Replacements in a minibinder against the ribonuclease P protein component

Target, the ribonuclease P protein component from Planctomycetota: MGSLSLIPPLRRWKEALLSDHRFPRSSRICRKSDFQVVFEHGVRCSTRHLRAVVHEAGRDESRLGLAVSRKVGNAVVRNRLKRRLREIFRCEKGASPCHRDMILIPRPGCSDLDFQSLKLQVVELLSRSVSSKASR

Starting binder, a 76-residue minibinder: QSPLDREDFRDFFIVVADAVNGGDSSVDDDGLDDSARAILEAAYAEASRRGRSSFDPDDEEVVEAAYRAYLRRRRQ

Co-folded model of the target and the binder:
């Protein structure tokens, strides 16, 4: 048995707080088939810099998926944008009237927004009512 | 249940490609199935025909090859 106990106790705690607190698996759309269901049955909505597909699946927790095109920027830019979107979703998902799966699809130019501008657009999408296509 | 149109497929393909290209992907590696593999194989084949060792999921020819593979699998 190795001596690997608490390898970075203080630094790991800090990194775990920033990382694990942001985006647990229960808040993620994790399976290809779940993404496919949202794309096939979801309702589309958008803002100036974000497209979204939203699906009410009767879950007890809202979940986020991301589809970030390379047209948005390089890997550093895209990963930063993904982190910002996950943080906003985690903090603001209570603005939605019901639990839902949401896929966010940034448009080119989205990565140039400051944090507050990006947050406002995500909150706008979270606040929208979702109805089945049959009821529209 | 109708297959995705090309525009919706493009967004879906970005998700699938992220699962295998590394980085901060939403989809777990074990969340991919045989249909995803067929899509990815078509994407790699198209990139290889053009002398590349990897594909760009925003390349229109790669997207088209992947989309045709998606449609073939849906027809079974």
């Amino acid at each position: 048995m190795g001596s690997l106990s608490l390898i970075p106790p203080l630094r790991r705690w800090k990194e775990a707080l920033l990382s694990d607190h942001r985006f647990p698996r229960s808040s993620r759309i994790c399976r290809k088939s779940d993404f496919q269901v949202v794309f096939e049955h979801g309702v589309r909505c958008s803002t100036r810099h974000l497209r979204a597909v939203v699906h009410e699946a009767g879950r007890d927790e809202s979940r986020l998926g991301l589809a970030v095109s390379r047209k948005v920027g390089n890997a550093v830019v895209r990963n930063r944008l993904k982190r910002r979107l996950r943080e906003i979703f985690r903090c603001e998902k209570g603005a939605s009237p019901c639990h839902r799966d949401m896929i966010l699809i940034p448009r080119p130019g989205c990565s140039d927004l400051d944090f507050q501008s990006l947050k406002l657009q995500v909150v706008e999408l979270l606040s929208r009512s979702v109805s089945s296509k049959a009821s529209r | 249940q109708s297959p995705l149109d090309r525009e919706d497929f493009r967004d879906f393909f970005i998700v699938v490609a992220d699962a295998v290209n590394g980085g901060d992907s939403s989809v777990d590696d074990d969340g991919l199935d045989d249909s995803a593999r067929a899509i990815l194989e078509a994407a790699y084949a198209e990139a290889s025909r053009r002398g590349r060792s990897s594909f760009d999921p925003d390349d229109e020819e790669v997207v088209e090859a992947a989309y045709r593979a998606y449609l073939r699998r849906r027809r079974q």

The site on the target has a nonpolar patch, formed by F35, F39, A67 and I105, bordered by mostly basic residues, including K32, R44, R51, R70, K82 and R86. The binder lays its first helix across the patch, while its loops and other two helices reach the edges. All structures and outcomes here are computed predictions, not measurements.

Each mutant is compared with the reference, meaning the best design so far, beginning with the starting binder. Replacements are always in the binder.

1. Loop residue N21 grazes target R70. D58, in another loop, hydrogen-bonds to target S69 and the R70 backbone and rests against K71. In the model, does N21R with D58L tighten or loosen the complex? Result: It loosens the modelled complex. L58 still meets target K71 but loses both hydrogen bonds, and R21 puts a positive charge near target R70. Either could explain the setback, which comes despite a new salt bridge from binder D56 to that arginine.

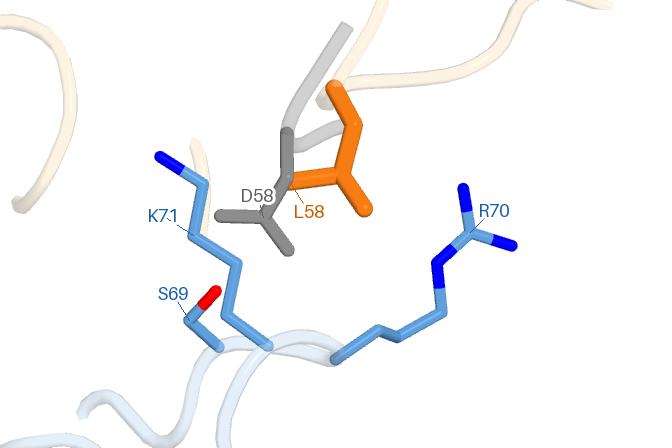
D58L is shown with the old side chain in gray, the new one in orange, and target S69, R70 and K71 in blue. Dashes in these pictures mark polar contacts in a single prediction; the text follows the consensus of the predictions, so the two can differ.

2. E7 in helix 1 has no steady target contact, while loop residue D24 holds target R86 through a salt bridge and a backbone hydrogen bond. Is E7I with D24S expected to damage binding? Result: It is; predicted binding suffers greatly. The mutant cannot be placed reliably on the target. Losing the charge at position 24 is a plausible cause, but the two replacements are not tested separately.

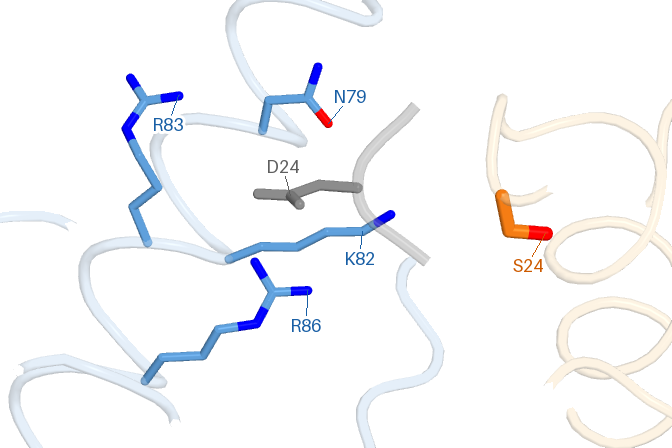
D24S is overlaid on the reference pose, near target N79, K82, R83 and R86.

3. Loop residue D29 makes no lasting contact with the target. Is the D29P mutant predicted to bind more strongly? Result: Yes, it appears to bind more strongly in the model, and it becomes the reference. P29 makes no lasting contact either, but binder V27 now meets target C30, binder G31 forms a backbone hydrogen bond with target K32, and binder Q1 reaches target H41. Proline restricts the backbone and may settle the loop in a useful shape.

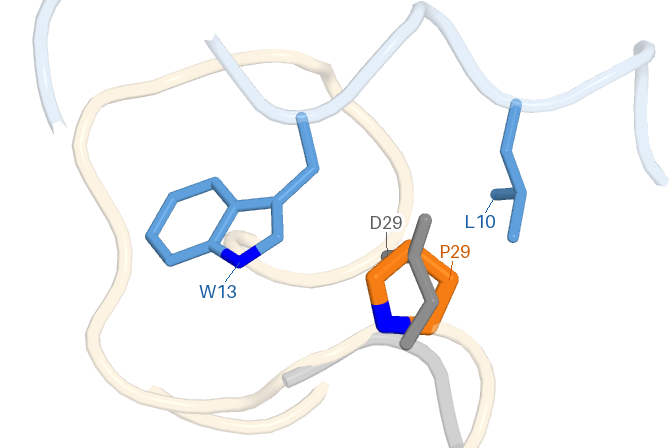
D29P is shown with target L10 and W13, the earlier binder superimposed on the new pose.

4. D8 in helix 1 forms a salt bridge with target R44, and R74 in helix 3 forms one with target E40. Does D8F with R74L tighten or loosen the modelled complex? Result: It loosens the modelled complex considerably. F8 lies against target F39, R44 and V53, while L74 has no steady partner. Binder D5 takes over the pairing with target R44, but the loop contacts just gained at V27 and G31 disappear. The added nonpolar contact apparently cannot offset the combined losses.

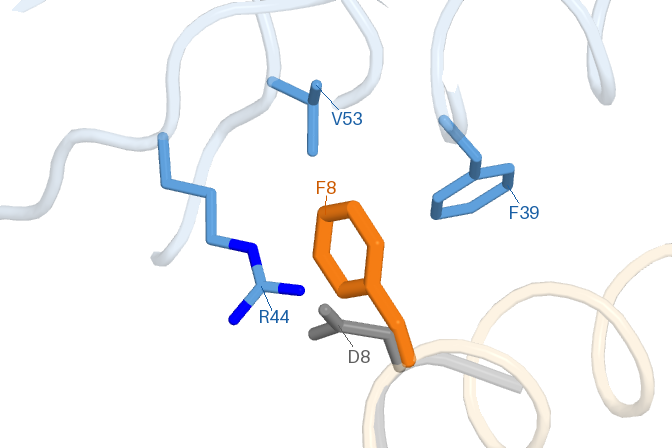
D8F is shown beside target F39, R44 and V53.

5. Loop residue D33 lies against target K32 and forms a salt bridge with it; D34, in helix 2, has no steady contact. Does D33S with D34A damage predicted binding? Result: It does; predicted binding falls sharply. Neither new residue engages the target, and binder V27 and G31 lose their contacts with target C30 and K32. The missing salt bridge is a likely contributor, though removing two negative charges may also reduce the general attraction to this basic site.

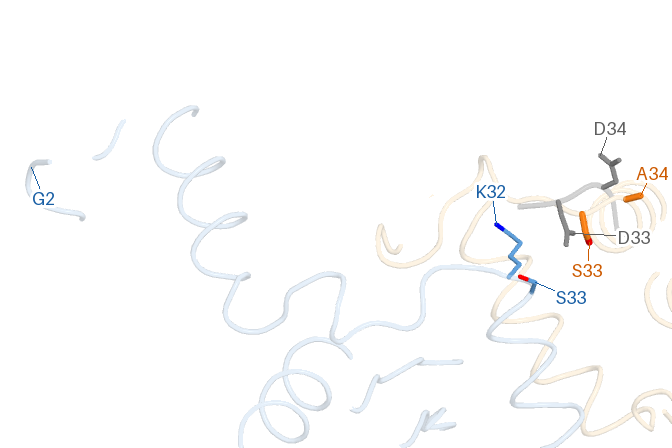
D33S and D34A are shown with target G2, K32 and S33.

6. E41 and S48 both sit in helix 2, without steady target contacts. Is the mutant carrying E41D and S48A predicted to bind more strongly? Result: Yes, predicted binding is stronger, and both replacements join D29P in the reference. Neither new residue engages the target, and binder V27 loses its contact with target C30, so the contacts do not explain the gain. Alanine's preference for helices might help the fold.

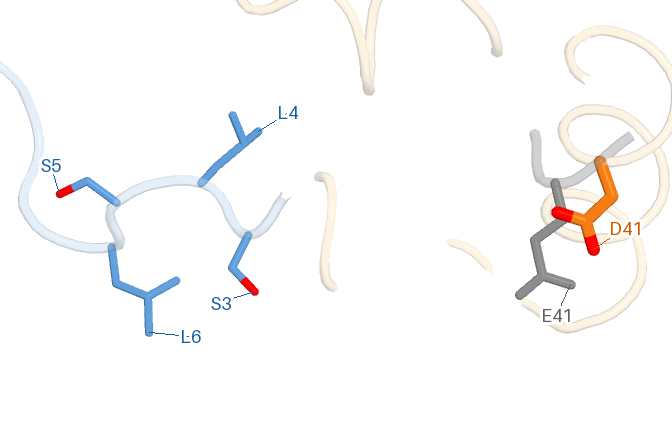
E41D is shown with target S3, L4, S5 and L6.

7. V15 in helix 1 nestles against target F35, F39 and A67. In the model, does V15K tighten or loosen the complex? Result: It loosens the modelled complex severely, leaving no dependable binding pose. Lysine is long and charged, and burying it against this nonpolar patch would probably strip away its water without supplying an opposite charge.

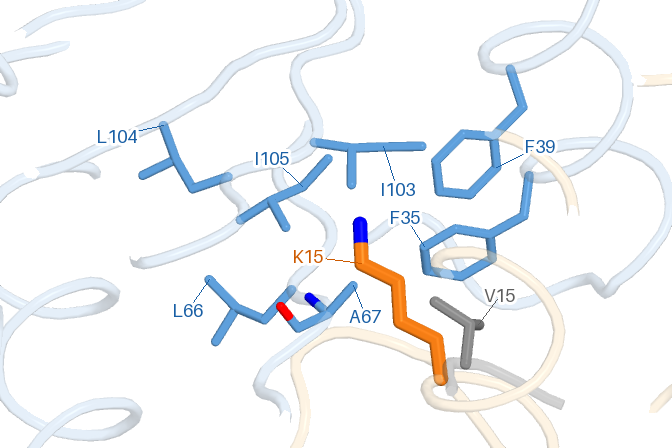
V15K is overlaid on the reference pose, with target residues including F35, F39, A67 and I105.

8. D11 in helix 1 touches target F39 and I105 and forms a salt bridge with target R51. Loop residue G31 only brushes target K32. Is D11P with G31D expected to damage binding? Result: It isn't; predicted binding improves, and this mutant becomes the reference. P11 keeps both nonpolar contacts without the salt bridge, and D31 has no steady partner. Binder L32 gains contact with target K32, and binder D58 with target S69, while a few contacts elsewhere lapse. Proline's nonpolar ring may suit the patch, or D31 may reshape its loop; neither can be credited alone.

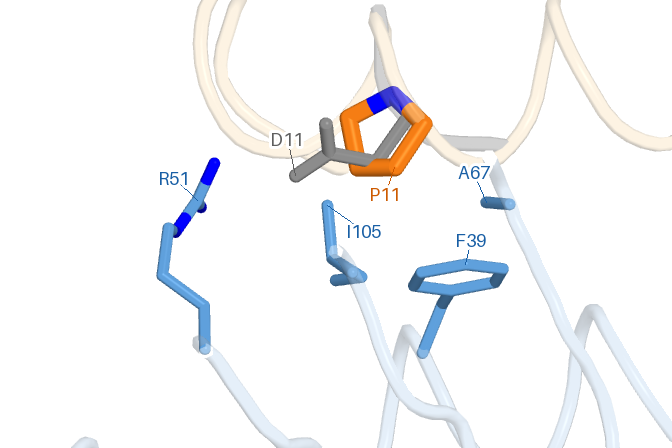
D11P is shown among target F39, R51, A67 and I105.

9. Loop residue V27 rests on target F35. Is the V27T mutant predicted to bind more strongly? Result: No, it is predicted to bind much more weakly. T27 only skims target C30, K32 and F35. Binder D28 and D31 pick up contacts, but S26 loses its hold on target R28 and I29, and L32 leaves target K32. Threonine is about the size of valine, so the likely problem is its polar hydroxyl beside the aromatic ring.

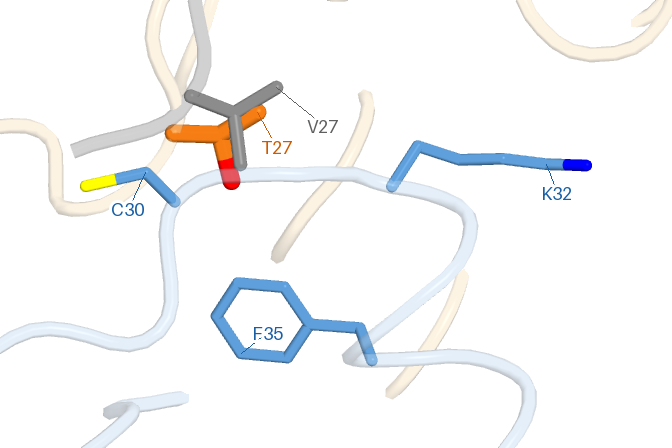
V27T is shown beside target C30, K32 and F35.

10. Loop residue S26 touches target R28 and C30 and hydrogen-bonds to the backbone of target I29. Does S26D tighten or loosen the modelled complex? Result: Neither; predicted binding is about the same, and the reference keeps serine. D26 forms salt bridges with target R28 and R86 but gives up the I29 and C30 contacts. The exchange seems to be roughly even.

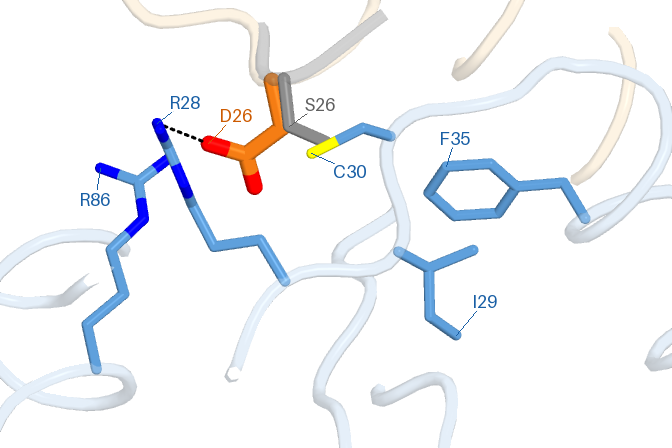
S26D is shown with target R28, I29, C30, F35 and R86.

11. Loop residue P57 lies against target R70. Does P57L damage predicted binding? Result: It does; binding suffers in the model. L57 makes only glancing contact with target R70, and the neighbouring binder residue D58 loses its hydrogen bond and packing with target S69. Proline's rigidity probably positions this loop in a way that the more flexible leucine cannot.

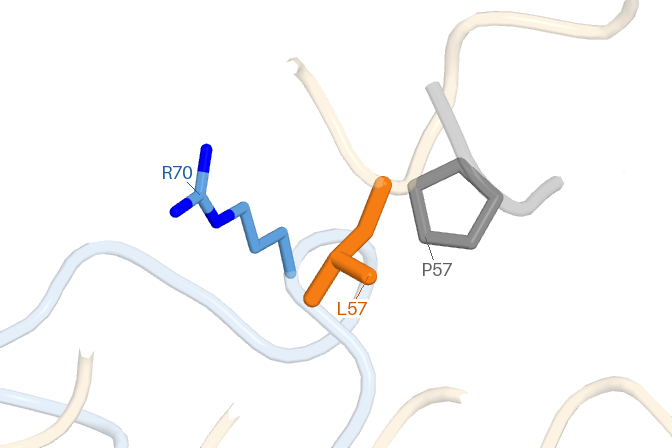
P57L is shown beside target R70.

12. In the current reference, V15 of helix 1 contacts target F35 and A67. Is the V15A mutant predicted to bind more strongly? Result: No, predicted binding is far weaker. A15 reaches only target F35, the binder shifts on the site, and binder S26 loses its contacts with target R28 and I29. Together with V15K, this suggests that position 15 needs both nonpolar character and enough bulk to seat the helix.

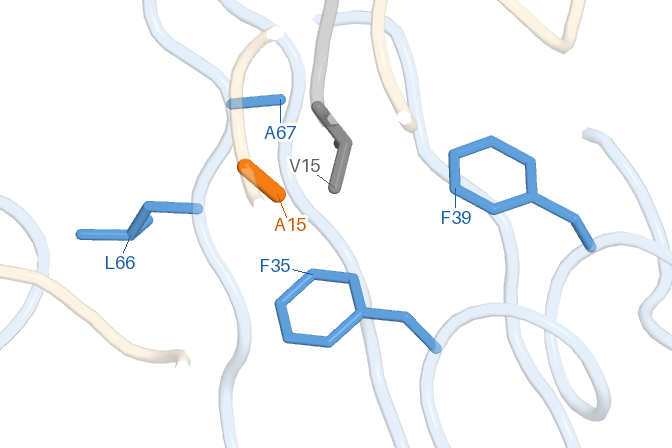
V15A is shown with target F35, F39, L66 and A67.

13. Loop residue N21 makes only slight contact with target R70. In the model, does N21Q tighten or loosen the complex? Result: Neither; the modelled complex is about as tight, and the reference stands. Q21 still just brushes target R70, while binder F12 gains contact with target F35. Lengthening a neutral amide at the edge of the interface seems to matter little.

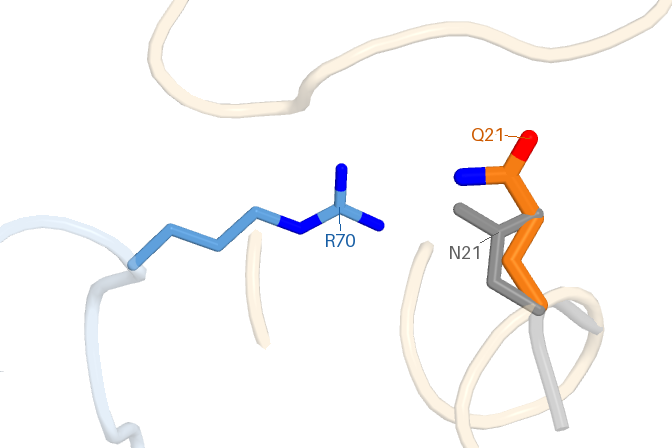
N21Q is shown near target R70.

14. Binder S26 contacts target R28, I29 and C30, and its loop neighbour V27 sits on target F35. Is the mutant combining S26D and V27L predicted to bind more strongly? Result: No, predicted binding is comparable, and neither replacement is kept. D26 pairs with target R28 and R86 and hydrogen-bonds to the L66 backbone. L27 lies against target R31, K32 and F35. Since S26D alone is also neutral, position 27 appears to accept a larger nonpolar residue far more readily than polar threonine.

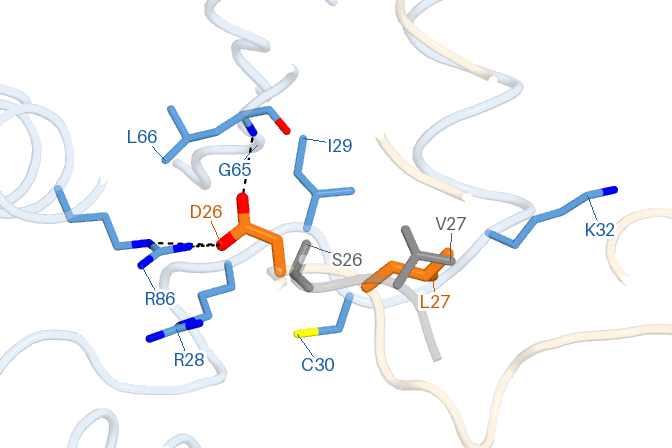
S26D and V27L are shown with target residues including R28, K32, L66 and R86.

15. In helix 1, P11 touches target F39 and I105, and V15 touches target F35 and A67. Is the mutant carrying P11D and V15A predicted to bind more strongly? Result: No, computed binding is much weaker. D11 regains its salt bridge with target R51 and A15 reaches both of valine's partners, but binder S26 and L32 lose contacts. V15A alone causes a large drop and could account for this one; the restored salt bridge does not rescue it.

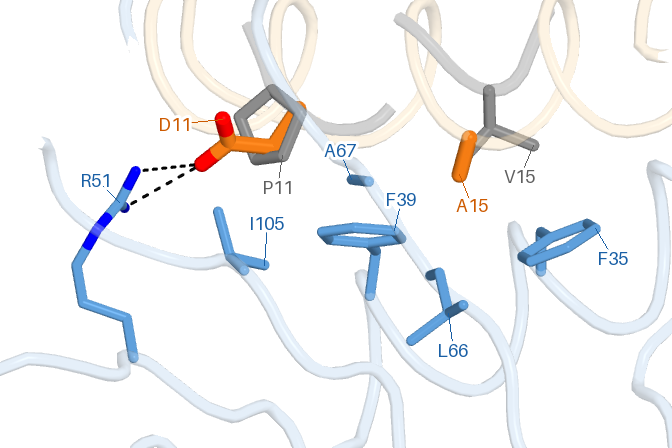
P11D and V15A are shown with target F35, F39, R51, L66, A67 and I105.

16. D8 in helix 1 now forms salt bridges with target R44 and R51. Does D8N tighten or loosen the modelled complex? Result: Neither; predicted binding is essentially unchanged, and the reference keeps aspartate. N8 rests against target R44 and hydrogen-bonds to it, so a neutral polar contact seems sufficient. Loss of this charge alone is therefore unlikely to explain mutant 4.

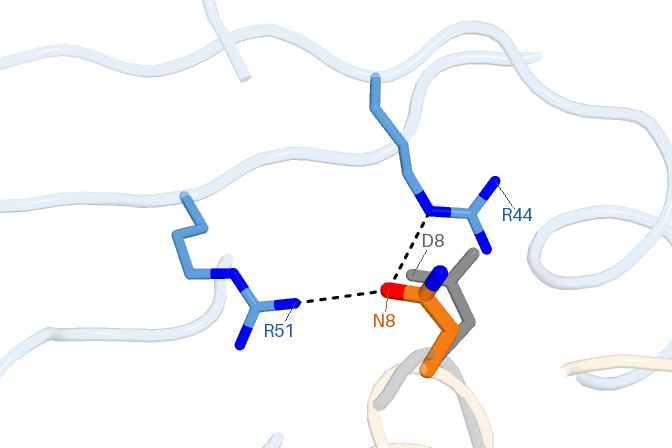
D8N is shown beside target R44 and R51.

17. D18 in helix 1 forms a salt bridge with target K82, and loop residue F55 grazes target R70. Is D18L with F55Y expected to damage binding? Result: It is; predicted binding suffers badly, and no reliable pose emerges. Leucine cannot pair with the lysine, which makes D18L a plausible cause, but the added hydroxyl of Y55 might also disturb the binder.

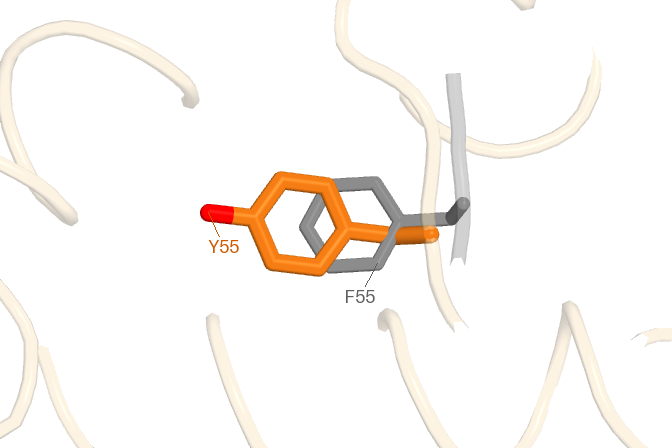
F55Y is overlaid on the reference pose, with no target residue close enough to draw.

The best design overall is mutant 8, which carries D11P, D29P, G31D, E41D and S48A. It is predicted to bind far better than the starting binder, and its interface is modelled with confidence.

Final binder: QSPLDREDFRPFFIVVADAVNGGDSSVDPDDLDDSARAILDAAYAEAARRGRSSFDPDDEEVVEAAYRAYLRRRRQ

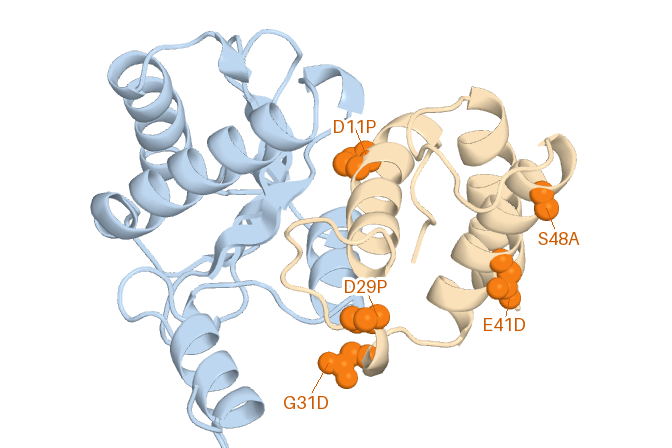
The whole final complex is shown with the target in pale blue, the binder in pale orange, and side chains that differ from the start as orange spheres.

The predictions favor a binder that covers target F35, F39, A67 and I105 with nonpolar side chains, here P11, F12, I14, V15 and V27. The clearest evidence is at position 15, where valine far outperforms alanine and lysine, and position 27, where valine or leucine serves but threonine does not. In the loops, proline is favored at positions 29 and 57, probably because it positions its neighbours.

Around that core, the predictions favor keeping complementary polar groups: binder D18 with target K82, D24 with target R86, D33 with target K32, D58 with target S69, and R74 with target E40. The evidence for each comes from paired replacements, so their individual importance is uncertain. Position 8 accepts aspartate or asparagine, position 21 either amide, and position 26 serine or aspartate, so more salt bridges need not mean stronger predicted binding. The changes to avoid are shrinking V15, putting polar side chains at 15 or 27, and trading the acidic residues along the target's basic rim for bulky nonpolar ones.